# Tuning an antibody against Curlin

Our starting design is an antibody Fv modelled against Curlin from Microbulbifer sp. A4B17. Every structure and binding outcome here is computed, not measured.

Target: MMKNIAPLSAGTALAIISHGAIADSNTATVYQEGISNTATAVQSDPTATNNTIDQTQIGDNNTSYAEQSANSDGGTIIHIQTGDMNNAESYQDNSVGAYIEINQGDNNQYVFTNQSFIDGSSMSITQDGDGQTAIANQVGTANIGNIFQ

Starting design: VH: EVQLQESGPSLVKPSQTLSLTCSVTGDSITDNYQSWIRKFPGNKLEYMGYISFKGDTYYHPSLKSRISITRDTSKNQHYLQLSSVTTEDTATYYCANGDLEYWGEGTLVTVSA VL: DIVLTQSPATLSVTPGDSVSLSCRASQSVRKKFHWYQQKSHESPRLLIKYAFMLESGIPSRFSGSGSGTDFTLSINSVETEDFGMYFCQQNYNYPFTFGGGTKLEIK

Folding the sequences together gives this model.
Amino acid sequence: MMKNIAPLSAGTALAIISHGAIADSNTATVYQEGISNTATAVQSDPTATNNTIDQTQIGDNNTSYAEQSANSDGGTIIHIQTGDMNNAESYQDNSVGAYIEINQGDNNQYVFTNQSFIDGSSMSITQDGDGQTAIANQVGTANIGNIFQ
Amino acid sequence: EVQLQESGPSLVKPSQTLSLTCSVTGDSITDNYQSWIRKFPGNKLEYMGYISFKGDTYYHPSLKSRISITRDTSKNQHYLQLSSVTTEDTATYYCANGDLEYWGEGTLVTVSA
Amino acid sequence: DIVLTQSPATLSVTPGDSVSLSCRASQSVRKKFHWYQQKSHESPRLLIKYAFMLESGIPSRFSGSGSGTDFTLSINSVETEDFGMYFCQQNYNYPFTFGGGTKLEIK
């Protein structure tokens, strides 16, 4: 089974659906509208189960990377990019019920979000200006983080 | 402020079980993962394993047959047991939280006849 | 296992010099990569997490860069308290692994 290495094409949706000996029930959906957008969703670790990735790109030259890796259970990553040249990276590992939602509404914005060793924590980041950078790292139980730019 | 402190014997004979305690203050061990790491002579670090919020464990594959990590949430302590030790298990043992932000002071354990 | 190779093994410098320490992973760890300092008779101290995030309380002369397989720790204007061992570490795949270390010593 090919994992997390699938080539991406501009304007092409790529969904990676794992078929393993482990019951993993992961879901990834990608919607792309515009030119030269790139979306990558990785849920290929055998211990990643019951996770959701949802990536939406409307505009040009946006990049979206979302990975739910080892011991991620019931995690959610949502990336919504409705502008140009935005870049979103989100990671979840060793976590139960972790939640990330990223909204980038203008241009040339960057967000990096990591959740590790989470039980029921959430992060929501909204960027509505040009050239904004948001960096979020979350550890622990029932934490709520919000960034509005 | 989170503080971790290892305790246990500094000398263990070959074939015996190494037993260490990590006492945690300033945070509840039910709010983070708890890890064990060791440093061998010659500065090689090895991540040994962790115990999660719910008590689930991960162990380094090379140690899996000999290692046990447990906890007592009422004492806010977690424990390392390593059975059937040899002189190759001589190392400084550290406890730490899951993302290795907070480390104990370390305790040298020598395995010698 | 993901092997982390640190170079150089030893770096001899004069206080005030600027230096870069290298760590290379045998396969991509993306940004799940961290730097630690360990001085004699002390526990490791987290300096930088996720390749570029400076830990609270760490001086701004420290910085990190890289993603994937090649990572750099930079120290701008080394101070006498900076001498010691530096280790890289990845938590992308199990087992988590450390590099062999770089010793930063006075010339």

Numbering runs sequentially along each chain. Binder residues are marked VH or VL, and unmarked residues belong to the target.

VL lies mostly across the target's strands. VL R30 and VL K31 form salt bridges with E89, VL K32 pairs with D93, and VL Y50, VL F52 and VL M53 cover a patch around F112 and I135. VH meets the neighbouring loops, setting aromatic side chains against N94, F117 and D119.

## 1. VH Y50G + VL Y92S

With VH Y50G + VL Y92S, the binder is predicted to bind less strongly. Glycine loses VH Y50's hydrogen bonds to N71 and N94, while serine loses VL Y92's hydrogen bond and packing with E67. Both seem too small to reach the target, and the starting design remains the running best.

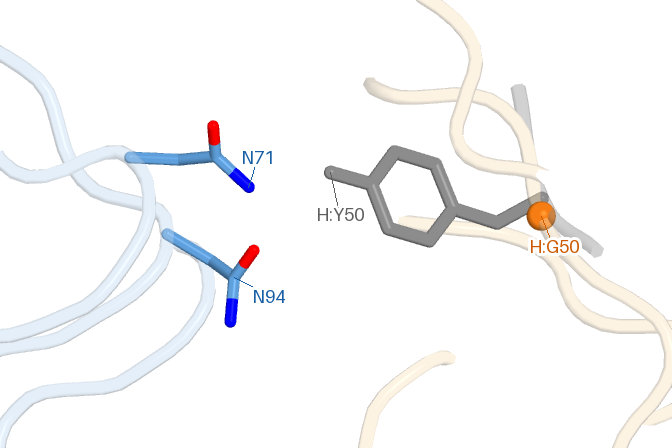
VH Y50G beside N71 and N94, with the old side chain gray, the replacement orange and target residues blue. Dashes in these pictures mark polar contacts in a single prediction; the text goes by what most predictions agree on, which may be fewer bonds.

## 2. VL K32Y + VL Y92K + VL Y94F

After VL K32Y + VL Y92K + VL Y94F, predicted binding deteriorates sharply. The replacements remove the charge that pairs with D93 and the tyrosines that hydrogen-bond to E67 and N94. The candidate cannot be placed reliably, so its new contacts are unknown.

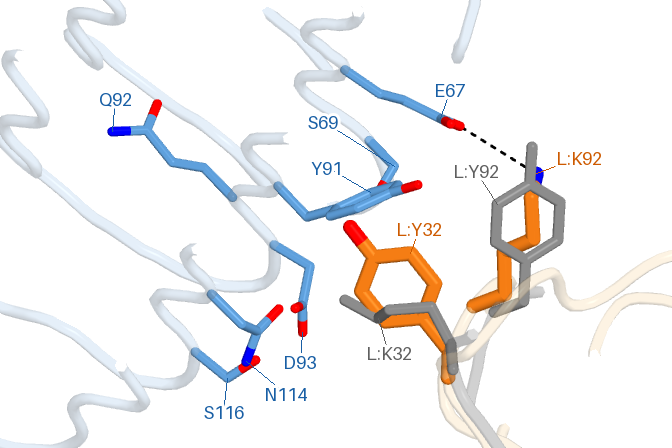
VL K32Y and VL Y92K near E67, Y91, D93 and N114.

## 3. VH Y33V + VH D99L + VL K32Y

The modelled interface after VH Y33V + VH D99L + VL K32Y is plausibly far less stable, with no dependable binding orientation. In the running best, VH Y33 hydrogen-bonds to the N94 backbone and joins VH D99 against F117. Disturbing these along with the D93 salt bridge may loosen both chains at once.

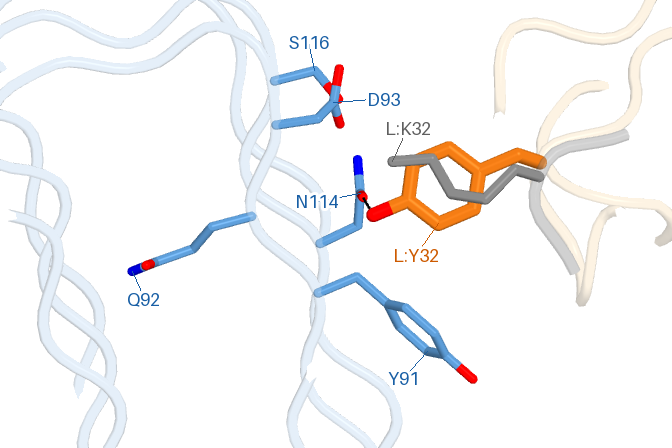
VL K32Y near Y91, D93 and N114.

## 4. VL R30P + VL F52R

Here's my read on the prediction for VL R30P + VL F52R: probably a large loss in affinity. No convincing complex emerges. Proline cannot reproduce VL R30's salt bridge to E89 or hydrogen bond to Y91, and VL F52R puts a charge where a ring lay against hydrophobic F112 and I135. Either could be costly.

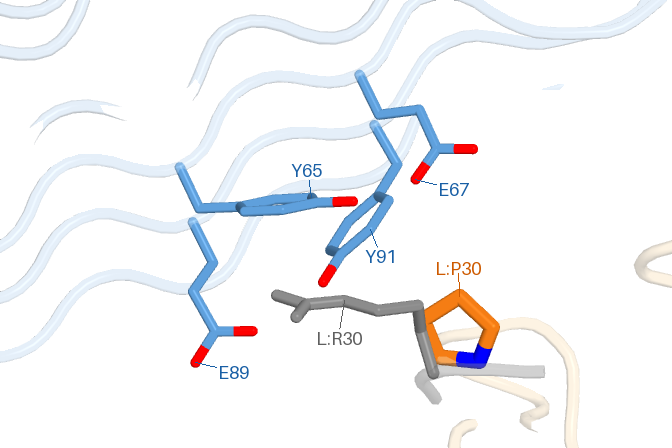
VL R30P near Y65, E89 and Y91.

## 5. VH N32W + VH Y50Q + VL K32Y

Judged against the running best, VH N32W + VH Y50Q + VL K32Y has a much looser predicted hold, and its placement is uncertain. It adds bulk near F117 and V139, changes the partner of N71 and N94, and again removes the charge facing D93. VL K32Y is a recurring suspect, though never tested alone.

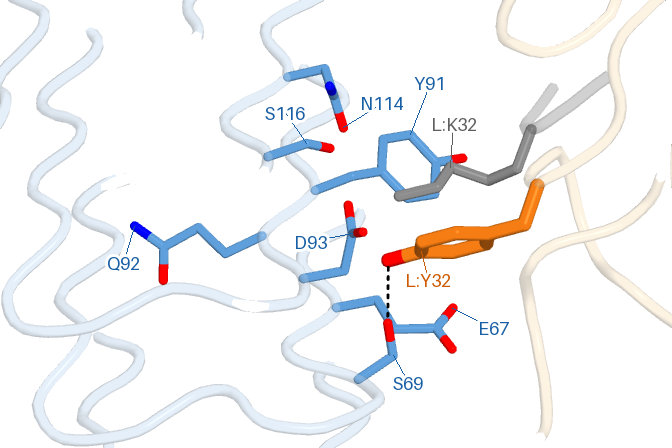
VL K32Y with Y91, D93, N114 and S116.

## 6. VL Y50F + VL Y92L

Given VL Y50F + VL Y92L, the binder is expected to bind more strongly. Phenylalanine gives up a hydrogen bond to N114 but still rests against F112, N114 and N137, suggesting that the ring matters more than the hydroxyl. Leucine trades the E67 contacts for packing against Y91. Elsewhere, VH K54 gains a salt bridge to D119 and VL K32 a hydrogen bond to S116. This becomes the running best.

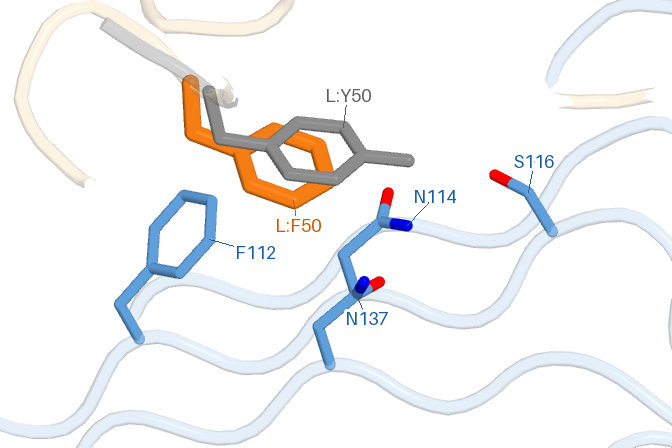
VL Y50F against F112, N114 and N137.

## 7. VH Y58T + VL R30Q + VL L92M

After VH Y58T + VL R30Q + VL L92M, computed binding deteriorates badly. Glutamine still lies against Y65 and Y91 but loses the E89 salt bridge and Y91 hydrogen bond, so packing alone may be insufficient there. Methionine contacts E67 instead of Y91, and VL Y94 lets go of A70 and N94. VH position 58 only grazes N71 either way.

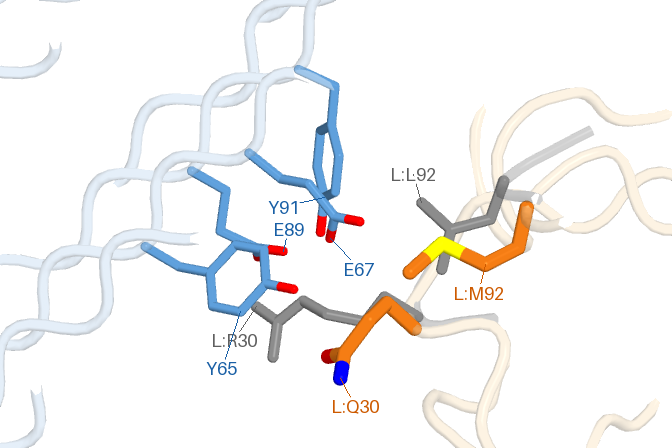
VL R30Q and VL L92M among Y65, E67, E89 and Y91.

## 8. VH K54R

The predicted interface after VH K54R is plausibly as stable as before. Arginine keeps the D119 salt bridge and adds packing there, while VH F53 reaches T141. Either positive side chain seems to serve, and the running best keeps lysine.

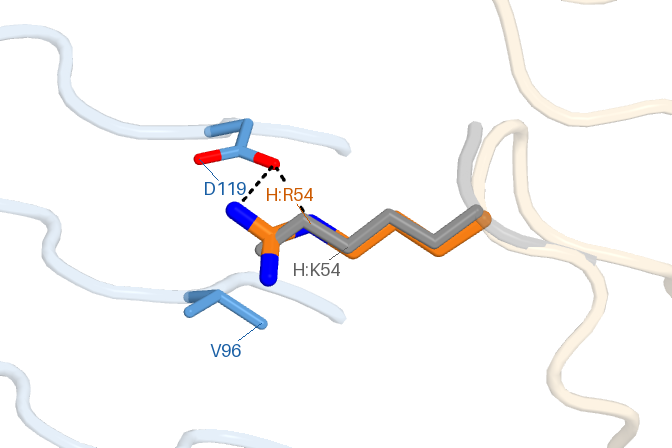
VH K54R beside V96 and D119.

## 9. VL F50W + VL F52Y

My read on the modelled VL F50W + VL F52Y candidate: probably a large drop in affinity. Tryptophan keeps F112 and N137 but loses N114, while tyrosine keeps I135 but loses F112. This patch may fit larger, more polar rings poorly.

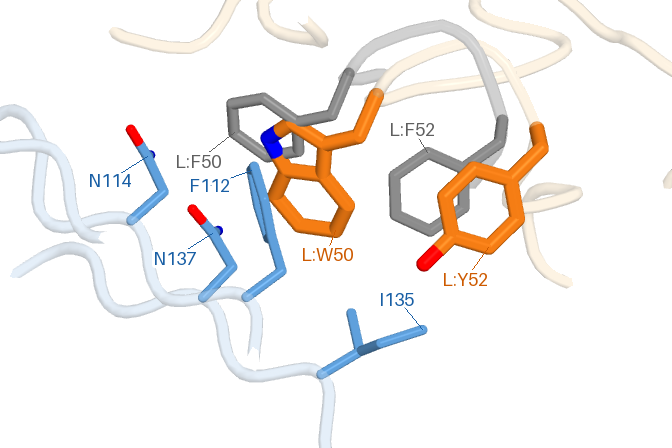
VL F50W and VL F52Y over F112, N114, I135 and N137.

## 10. VH D31E + VH K54R + VL F96N

Compared with the running best, VH D31E + VH K54R + VL F96N has a firmer predicted hold. The D119 salt bridge persists, while the other two positions lose glancing contacts with G140, D93 and N94. VH F53 gains T141, and VL K32 loses its bond to S116. These contacts do not readily explain the gain. All three replacements carry forward.

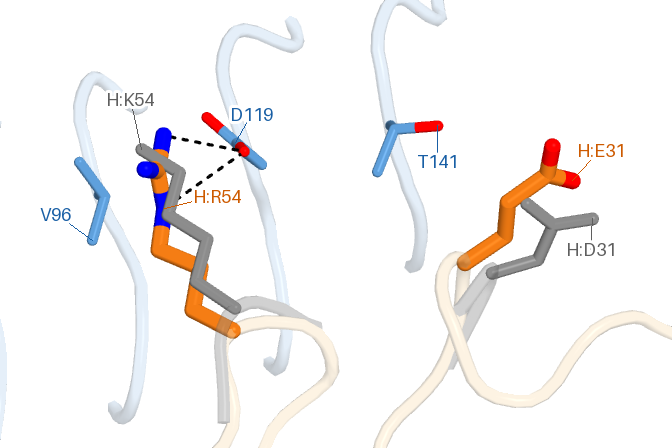
VH K54R and VH D31E near V96, D119 and T141.

## 11. VH Y33N + VL R30L + VL F50Y

If the binder takes VH Y33N + VL R30L + VL F50Y, it is predicted to bind far less strongly, and no trustworthy arrangement appears. VL F50Y merely restores a starting residue. The likelier causes are losing the VH Y33 ring against N94 and F117, or the VL R30 charge facing E89.

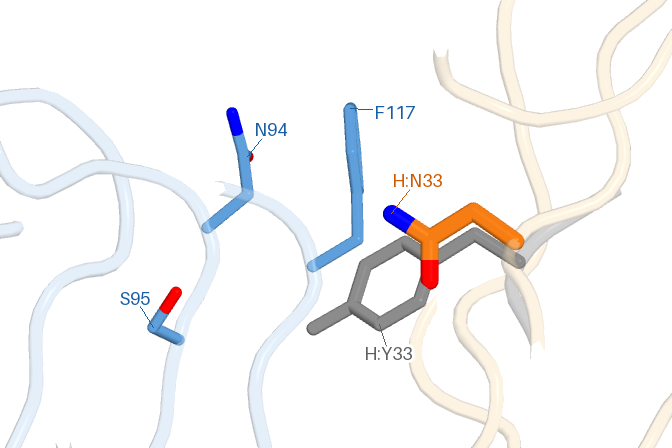
VH Y33N near N94, S95 and F117, with the candidate laid onto the earlier design's pose.

## 12. VL L92R

Predicted binding after VL L92R remains comparable. Arginine exchanges leucine's packing against Y91 for a hydrogen bond to Y65 and a salt bridge to E67. The cost of stripping water from charged groups may offset these new bonds. Leucine stays.

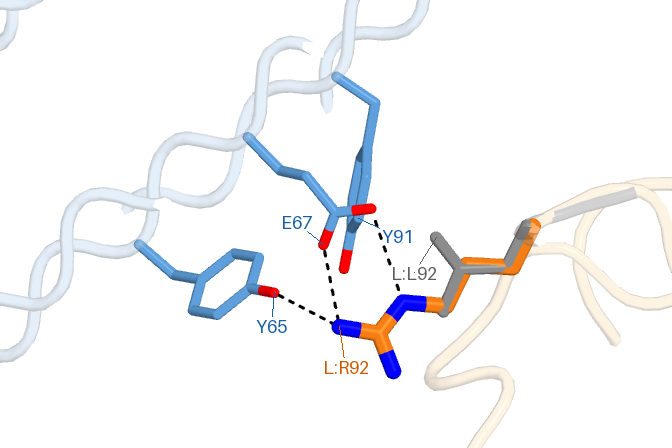
VL L92R among Y65, E67 and Y91.

## 13. VH Y50H + VH D99K + VL F52D

With VH Y50H + VH D99K + VL F52D, the computed interface is plausibly less stable. Histidine only brushes N71 and N94, where tyrosine made hydrogen bonds, and aspartate abandons I135. VL K31 also loses its E89 salt bridge. The new lysine keeps F117 and adds V139, apparently too little to compensate.

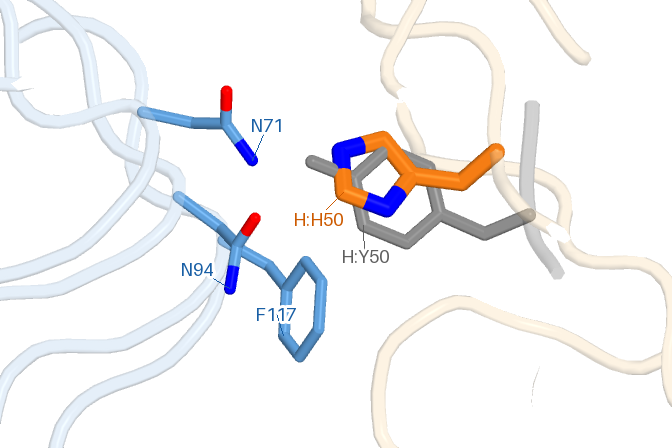
VH Y50H beside N71, N94 and F117.

## 14. VH F53T

Here's my read on VH F53T: probably a gain in predicted affinity. Phenylalanine lay against I118, D119 and T141, whereas threonine concentrates on D119 and hydrogen-bonds to it. The smaller side chain may also let its neighbours settle, since the VH E31 backbone now bonds to T141 and VH R54 nestles against V96 and D119. This becomes the running best.

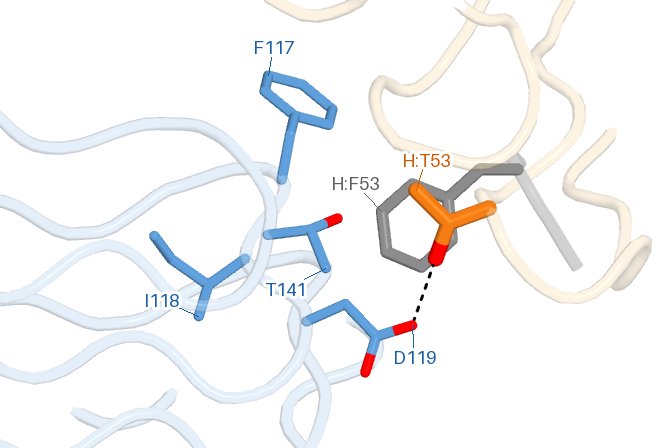
VH F53T beside F117, I118, D119 and T141.

## 15. VH T30D + VH G98T + VL R30K

Set against the running best, VH T30D + VH G98T + VL R30K has a much looser modelled hold. Aspartate loses a faint T141 contact, and threonine meets V139 where glycine skimmed F117. Lysine stays against Y65 and Y91 but, despite its charge, loses the E89 salt bridge and Y91 hydrogen bond. Arginine's reach and forked tip may matter, though the VH replacements could also contribute.

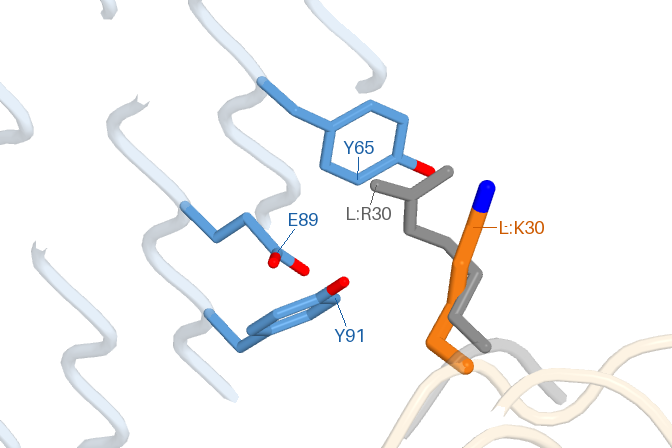
VL R30K near Y65, E89 and Y91.

## What this target wants

The overall best is candidate 14, predicted to bind far better than the start. It carries VH D31E + VH F53T + VH K54R + VL Y50F + VL Y92L + VL F96N.

Final design: VH: EVQLQESGPSLVKPSQTLSLTCSVTGDSITENYQSWIRKFPGNKLEYMGYISTRGDTYYHPSLKSRISITRDTSKNQHYLQLSSVTTEDTATYYCANGDLEYWGEGTLVTVSA VL: DIVLTQSPATLSVTPGDSVSLSCRASQSVRKKFHWYQQKSHESPRLLIKFAFMLESGIPSRFSGSGSGTDFTLSINSVETEDFGMYFCQQNLNYPNTFGGGTKLEIK

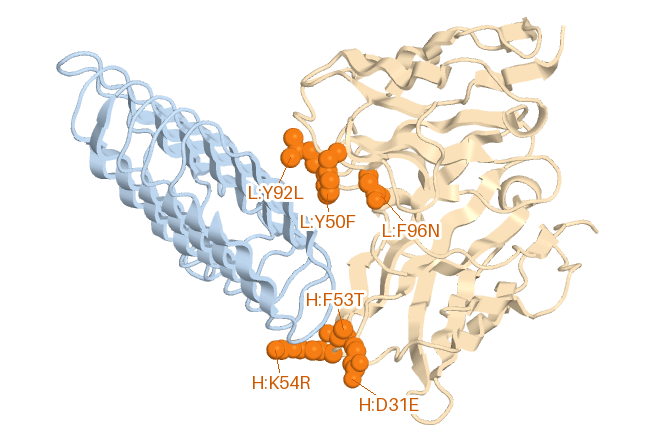
The final complex, with the target pale blue, the binder pale orange and side chains that differ from the start as orange spheres.

On the strands, the predictions favor positive side chains facing E89 and D93: VL R30 and VL K32, alongside the never-varied VL K31. They favor plain aromatic rings, VL F50 and VL F52, over the F112 and I135 patch. VL position 92 is more forgiving, accepting leucine or arginine.

On the loops, they favor VH Y33 and VH Y50, whose side chains combine hydrogen bonding and packing around N94 and F117. D119 suits a small hydrogen-bond donor, VH T53, beside a positive charge at VH position 54.

The predictions argue against replacing VL R30, even with lysine, putting tyrosine at VL position 32, shrinking those VH tyrosines, or enlarging or charging those VL rings. Each warning comes from combined replacements, so the cost of any single one remains an inference.